# Redesigning a minibinder for a YhcH/YjgK/YiaL family protein

Our target is a YhcH/YjgK/YiaL family protein from the Bacteroidota/Chlorobiota group, possibly a single domain of it. The site is a largely hydrophobic surface of β-strands, bordered by loops and a few charged side chains.

Here is the target: MTFLGGHDLTTLEAGRHDIDGDRLYAIVADDSARDDVNPLEAHRAYIDVQLAVTGSFPVLWRPLETCTMLRADYAADSDIILYDDMPSSLILLEPGTALVLHPNDAHAPQPPDVAVRKIVFKVSVKL

And here is the starting binder, 89 residues long: MSEERRERLSEFLSEEEFKRFPELSITVDGGGAISFRLPRILRAADAAREGNSEAARFLSSFLKIIEKRFGAPEEFIKLFLYLLRQARR

A model of the two together, with the target as the first chain:
């Protein structure tokens, strides 16, 4: 069994996988190239751990405290608030790289250039 | 690796530990976001479970960073155990 290239993780079924119910779960997704640019988003109830399994994709980033251009107000059922602010950084997630995003980290995973498998782990925040 | 990132890591890792596990270079961009190489974390976890004290100290330091920044060290342990079970297939 290999940890490199995400081969063993490519056999997971797409969709939600509970690890510890709502305290810890994974969303397995396959994404493809698109022309769209995703806006910055932030979460309040969860920490994201975003993992590239196959392929690479960029994640735009900006400190939430600096976001002023509200696009869509917080919706509790999706745990998402959206902003139109320009990103301050870009982080390229290559296969095997995980990025941990706190609720104070506004971020925007972007469509890849080529098809990717990615996993987003949702880690519940204890407020 | 930027000087800012090195300074933050030095709270939890010696220079020799850092050189031994270069794939665990933590990237912090201004707010607290952290990136890391997952395969190297999982190898360190396997080594620690087999009694490697250096790997155990490294993981403890990494989990202290997680606790300080995110407050969820137990959930990250569950995450790594889940991934180790998937990787054995």
């Amino acid at each position: 069994m290999t940890f490199l290239g995400g081969h063993d993780l490519t056999t997971l079924e797409a969709g939600r996988h509970d690890i510890d119910g709502d305290r810890l779960y994974a969303i397995v997704a396959d994404d493809s190239a698109r022309d769209d640019v995703n806006p910055l988003e932030a979460h309040r109830a969860y920490i994201d751990v975003q993992l590239a399994v196959t392929g690479s994709f960029p994640v735009l980033w900006r400190p939430l405290e600096t976001c002023t251009m509200l696009r869509a107000d917080y919706a509790a059922d999706s745990d998402i608030i959206l902003y139109d602010d320009m990103p301050s950084s870009l982080i390229l997630l290559e296969p095997g790289t995980a990025l941990v995003l706190h609720p104070n980290d506004a971020h925007a995973p972007q469509p890849p250039d080529v098809a990717v498998r990615k996993i987003v782990f949702k880690v519940s925040v204890k407020l | 690796m930027s000087e800012e990132r090195r300074e933050r890591l030095s709270e939890f890792l010696s220079e020799e530990e850092f050189k031994r596990f270069p794939e665990l270079s933590i990237t912090v961009d201004g707010g607290g976001a952290i990136s890391f190489r997952l395969p190297r974390i999982l190898r360190a976890a396997d080594a620690a479970r087999e009694g490697n004290s250096e790997a155990a100290r490294f993981l403890s330091s990494f989990l202290k960073i997680i606790e300080k920044r995110f407050g969820a060290p137990e959930e990250f342990i569950k995450l790594f155990l889940y991934l180790l079970r998937q990787a054995r297939r």

The binder's second strand pairs with the target's backbone at Ala98 and Val100, while its fourth helix lies across the target's Val49, Phe121 and Val123. Every substitution is in the binder. All structures and binding effects are computed, not measured, and may be mistaken.

## Trial 1

We begin with p.Gly30Leu/p.Leu42Lys/p.Phe70Leu/p.Ala87Leu. Phe70 rests against the target's Ile47, Val100 and His102. Gly30 and Ala87 only graze the target, and Leu42 has no lasting partner.

The combination is predicted to weaken binding, so we keep the starting design. Leu70 retains its neighbours, and Leu30 and Leu87 reach the target's Trp61 and Leu4, but Asp29 and Leu83 lose contacts. The added bulk may displace existing packing.

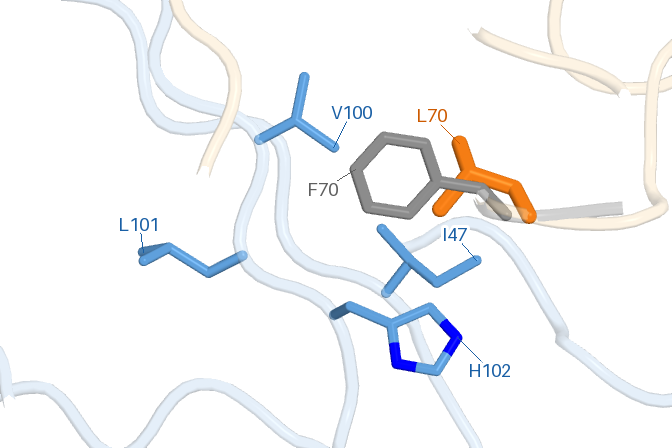
Here is p.Phe70Leu by target Ile47, Val100 and His102, with the old side chain gray, the new one orange and target residues blue. Throughout, dashed lines are the polar contacts of just the one model drawn; a bond that most other predictions lack is treated as absent in the text.

## Trial 2

Next comes p.Asp29Thr/p.Phe36Ser. Asp29 touches the target's Trp61, while Phe36 pairs with the Ala98 backbone and covers Ala98 and Val100.

This variant is predicted to bind far more weakly and is dropped. It cannot be placed reliably on the target, perhaps because a small, polar serine leaves that hydrophobic patch uncovered.

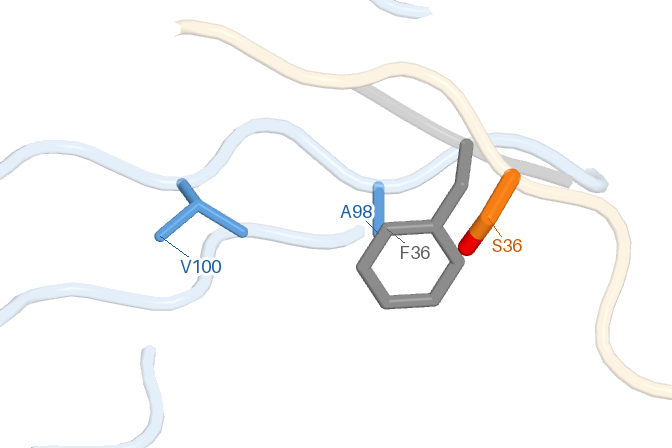
We see p.Phe36Ser beside target Ala98 and Val100.

## Trial 3

Now take p.Asp29Pro/p.Ala72Lys. Asp29 again starts against the target's Trp61, and Ala72, in a loop, brushes Val123.

The modelled interface deteriorates, and we set the pair aside. The binder sits differently, with neither new residue holding the target. Proline lacks a backbone hydrogen-bond donor and may disturb the first strand.

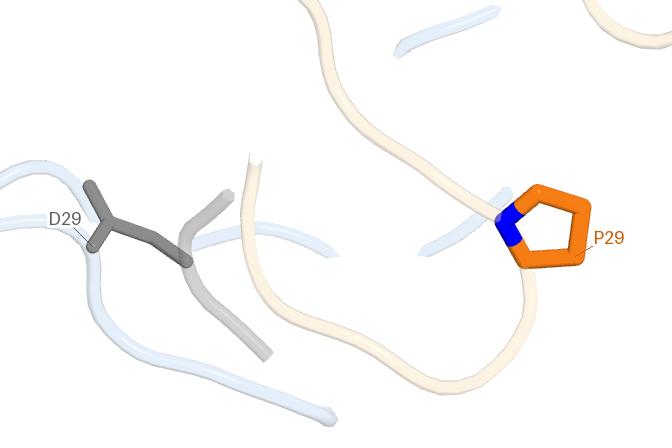
This shows p.Asp29Pro, with the old binder overlaid on the new pose and no target residue near enough to draw.

## Trial 4

With p.Leu42Glu/p.Arg69Gln, we change a leucine that makes no consistent contact and an arginine that just reaches the target's His102.

The pair is predicted to be severely damaging and is discarded. No dependable binding arrangement emerges. Such marginal contacts don't explain this, although Leu42 might support the binder's own fold.

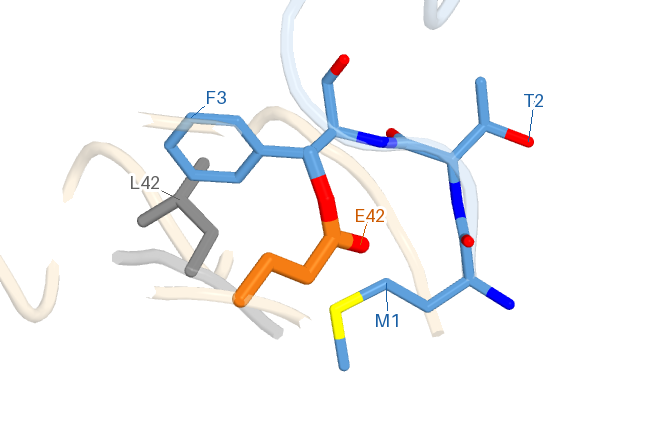
The view shows p.Leu42Glu near target Met1, Thr2 and Phe3.

## Trial 5

Consider p.Gly30Asp/p.Leu83Phe/p.Ala87Gly/p.Arg88Gly. Leu83 nestles against the target's Leu9 and Phe121, while the other three make little or no contact.

The modelled interaction gets much weaker, so the starting design stays. The variant's placement is uncertain. Phenylalanine may crowd its niche, and adjacent glycines could loosen the helix end.

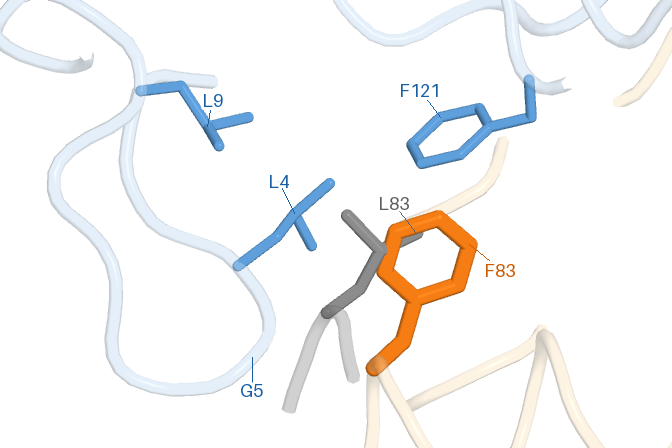
Here p.Leu83Phe appears among target Leu4, Leu9 and Phe121.

## Trial 6

This trial combines p.Ile34Val/p.Phe36Met/p.Arg37Lys/p.Tyr82Phe. Ile34 and Phe36 pair with the target's strand, Arg37 hydrogen-bonds to its Pro95 backbone and Thr97, and Tyr82 contacts Ile19 and Phe121.

The set is predicted to weaken binding greatly and goes no further. No convincing complex forms in the model. Each change is conservative, but altering three residues of the pairing strand together may be too much.

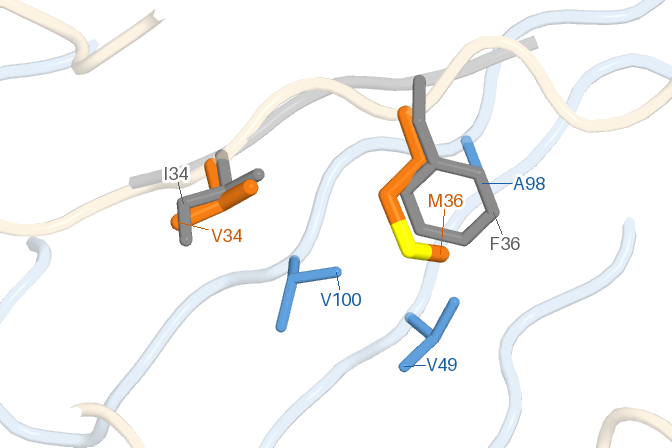
We see p.Phe36Met/p.Ile34Val with target Val49, Ala98 and Val100.

## Trial 7

Next is p.Pro39Tyr/p.Tyr82Asp. Pro39 tucks against the target's Leu4 and Gly96, and Tyr82 against Ile19 and Phe121.

The variant is predicted to bind more weakly, leaving the starting design in place. The binder repositions: Tyr39 has no stable partner, while Asp82 touches the target's Val123 and forms a salt bridge with Arg23. That charge pair probably cannot replace the lost hydrophobic packing.

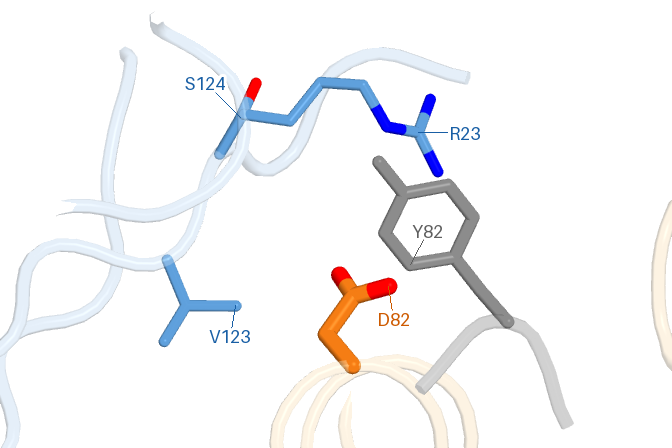
This shows p.Tyr82Asp near target Arg23, Val123 and Ser124, with the old binder overlaid on the new pose.

## Trial 8

We turn to p.Ala72Arg/p.Leu79Ile/p.Tyr82Trp/p.Gln86Glu. Ala72 skims the target's Val123, Leu79 meets Val49 and Phe121, Tyr82 meets Ile19 and Phe121, and Gln86 meets Leu9 and Leu12.

Together they are predicted to strengthen binding, and this becomes the best design so far. Trp82 keeps the tyrosine's partners and adds the target's Leu12, His17 and Ala26. Arg72 lies along Val123 and Leu127 and hydrogen-bonds to the Ser124 backbone. Ile79 trades Val49 for Leu24, and Glu86 keeps only Leu12. The broader ring and the arginine's reach plausibly both help, though neither is tested alone.

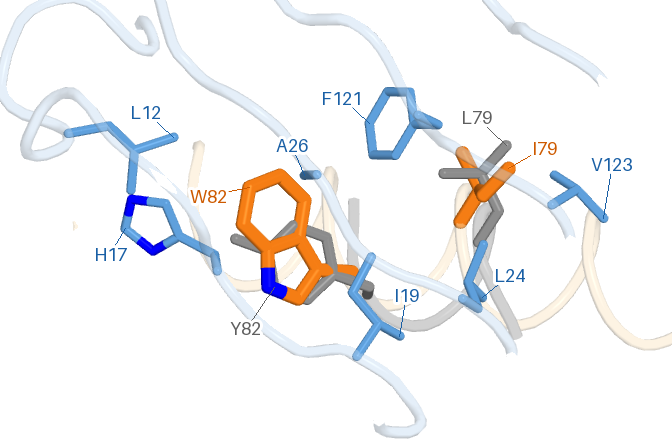
Here is p.Tyr82Trp/p.Leu79Ile among target Leu12, His17, Ile19, Leu24, Ala26 and Phe121.

## Trial 9

On that new background we try p.Leu83Lys/p.Leu84Met. Leu83 now sits against the target's Leu51 and Phe121, while Leu84 has no regular partner.

The modelled interface deteriorates sharply, and neither change is kept. Lys83 touches the target's Leu9 instead, Met84 stays unengaged, and Glu86 loses Leu12. A charged side chain probably suits this hydrophobic niche poorly.

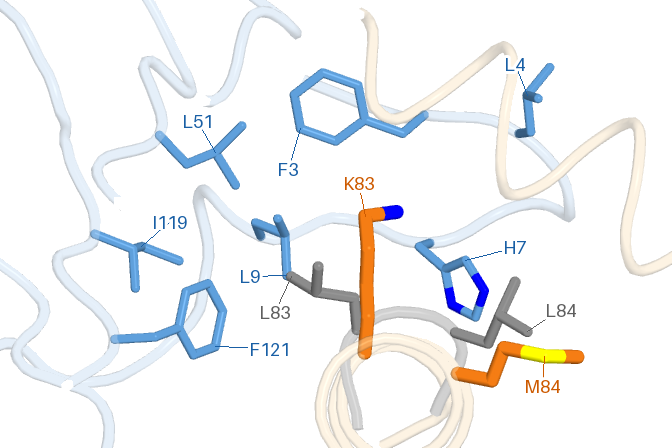
The view shows p.Leu83Lys/p.Leu84Met near target Leu9, Leu51, Ile119 and Phe121.

## Trial 10

Now we have p.Ser35Thr/p.Arg37His/p.Pro39Tyr/p.Lys78Val. Ser35 contacts the target's Leu99, Arg37 grazes Gly96 and Thr97, and Pro39 meets Phe3 and Gly96. Lys78 touches Leu24 and forms a salt bridge with Asp20.

These substitutions are predicted to be highly damaging and are left behind. The binder shifts, carrying Val78 to the target's Val123 and Leu127, while the other three lose their hold. Losing the salt bridge and enlarging position 39 could both contribute.

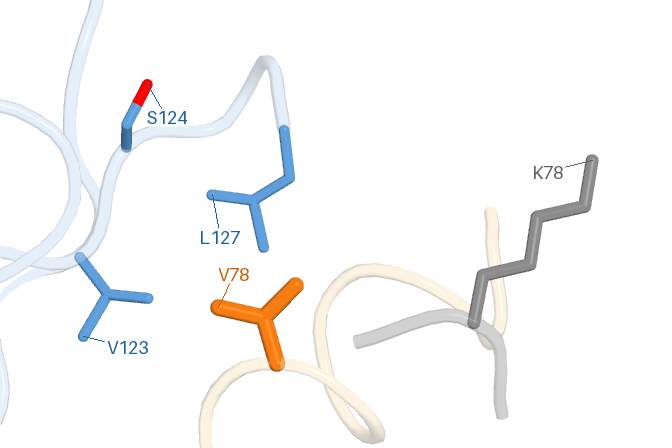
We see p.Lys78Val by target Val123, Ser124 and Leu127, with the old binder overlaid on the new pose.

## Trial 11

Take p.Arg72Leu/p.Leu83Ala. Arg72 engages the target's Val123, Leu127 and Ser124 backbone, and Leu83 covers Leu51 and Phe121.

The result is predicted to bind much more weakly, so we retain the trial 8 design. The model finds no trustworthy placement. Leucine cannot supply arginine's side-chain hydrogen bond, and alanine probably leaves a gap.

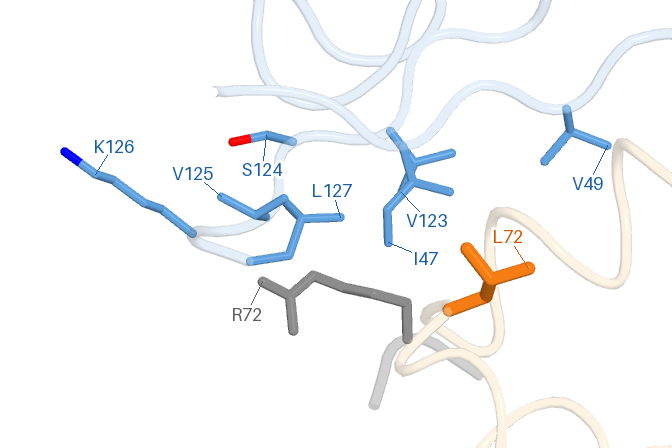
This shows p.Arg72Leu near target Val123, Ser124 and Leu127.

## Trial 12

In p.Pro39Tyr/p.Leu42Phe, both original residues touch the target's Phe3, and Pro39 also meets Gly96.

The modelled interaction gets far weaker, and the pair is dropped. The binder moves, and neither new ring stays in contact. Every variant carrying Tyr39 has shifted, suggesting that this corner needs a compact residue, although that substitution never appears alone.

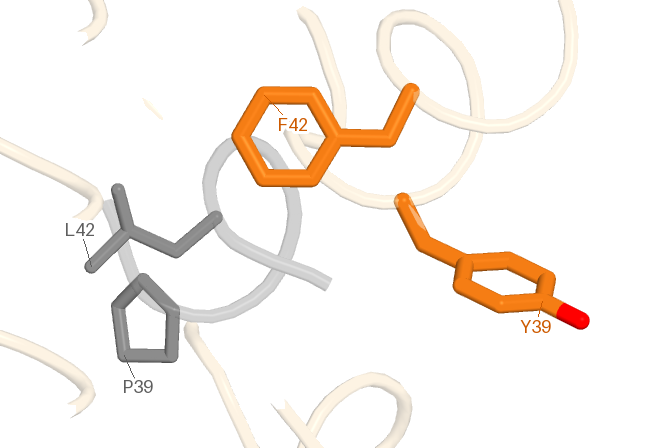
Here is p.Pro39Tyr/p.Leu42Phe, with the old binder overlaid on the new pose and no target residue within drawing range.

## Trial 13

Next we examine p.Leu42Thr/p.Gly71Thr. Leu42 leans on the target's Phe3, and Gly71 lightly touches Leu127.

The pair is predicted to weaken binding substantially and is not adopted. Its position on the target is unresolved. Threonine offers less hydrophobic surface at 42 and may restrict a turn that needs glycine at 71.

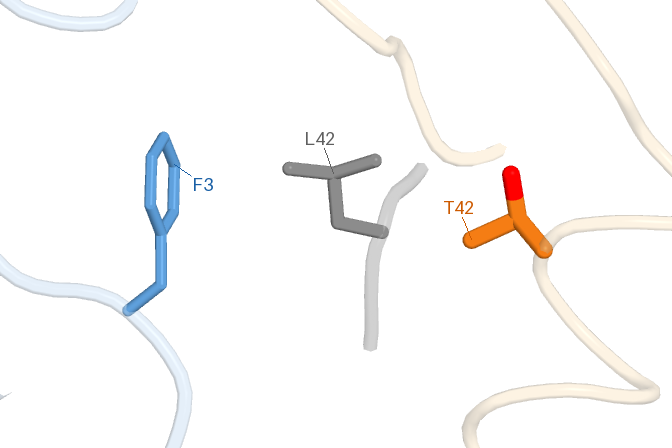
We see p.Leu42Thr by target Phe3, with the variant overlaid on the earlier design's pose.

## Trial 14

We come to p.Phe36Leu/p.Glu75Leu. Phe36 pairs with the target's Ala98 backbone and covers Ala98 and Val100. Glu75 touches Val123 and forms a salt bridge with Arg23.

This pair is predicted to be advantageous, giving a new best design so far. Leu36 preserves the backbone bond and the Val100 contact, Leu75 lies against the target's Arg23 and Val123, and Ile79 reaches Val49. Nonpolar packing at 75 may outweigh the lost salt bridge, though either substitution could be responsible.

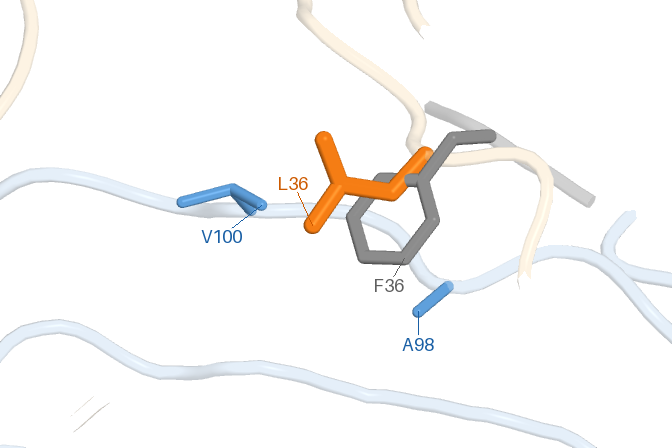
The view shows p.Phe36Leu beside target Ala98 and Val100.

## Trial 15

Building on that, we try p.Gly30Gln/p.Arg85Asp. Neither original residue stays in touch with the target.

The modelled interface improves, and both changes are carried forward. The new side chains make no lasting contact either, but the binder's Asp29 gains a hydrogen bond to the target's Ser89. The effect may be indirect, through loop shape or overall charge, and the contacts don't settle it.

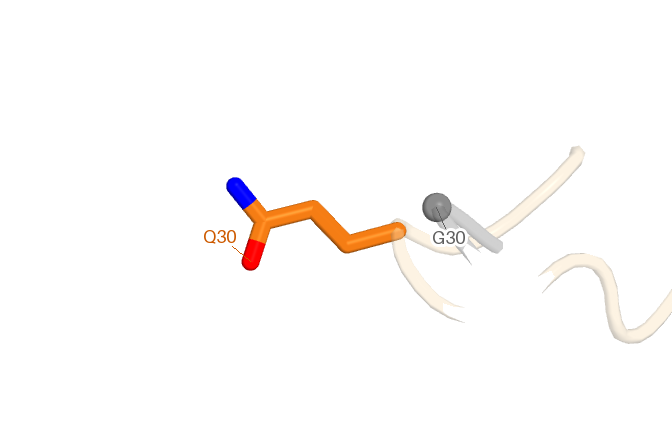
This shows p.Gly30Gln, with no target residue close enough to draw.

## Trial 16

Now consider p.Gly31Asp/p.Ala33His. Gly31 skirts the target's Trp61 and Ser89, while Ala33 fits against Trp61 and Ile91.

The variant is predicted to bind more weakly, so the trial 15 design stands. Asp31 touches the target's Ser89, and His33 hydrogen-bonds to it while keeping the alanine's partners. However, Asp29 loses its own bond to Ser89, and Phe70 and Ala87 lose His102 and Leu9. The larger side chains may nudge the binder out of place.

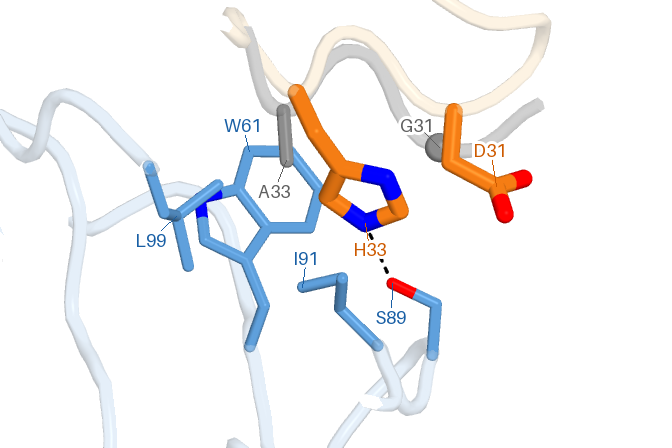
Here is p.Ala33His/p.Gly31Asp with target Trp61, Ser89, Ile91 and Leu99.

## What the predictions favor

The overall best design comes from trial 15 and includes the substitutions from trials 8 and 14. It is predicted to bind far more tightly than the start, with a confidently modelled interface.

Its sequence is: MSEERRERLSEFLSEEEFKRFPELSITVDQGGAISLRLPRILRAADAAREGNSEAARFLSSFLKIIEKRFGRPELFIKIFLWLLDEARR

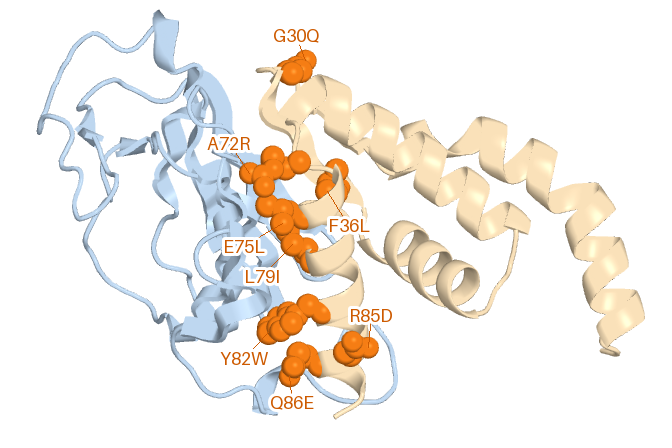
The final complex has the target in pale blue, the binder in pale orange and side chains that differ from the start as orange spheres.

Because substitutions always came in groups, advice about single positions is inference. The predictions favor keeping the backbone bonds from binder positions 34, 36 and 38 to the target's Val100, Ala98 and Gly96. Around them, they favor a small Ala33, leucine at 36, and Pro39 and Leu42 by the target's Gly96 and Phe3.

On the binder's fourth helix, they favor a hydrophobic face of Leu75, Phe76, Ile79 and Leu83, with a broad Trp82 spanning the target's Leu12, Ile19 and Phe121. At the rim, Phe70 covers the target's Val100, while Arg72 reaches the Ser124 backbone, Lys78 pairs with Asp20, and Asp29 bonds to Ser89.

The predictions argue against tyrosine at 39, serine at 36, aspartate at 82, and replacing Leu42 or Leu83. They favor well-fitted hydrophobic side chains at the centre, with polar partners kept to the edges.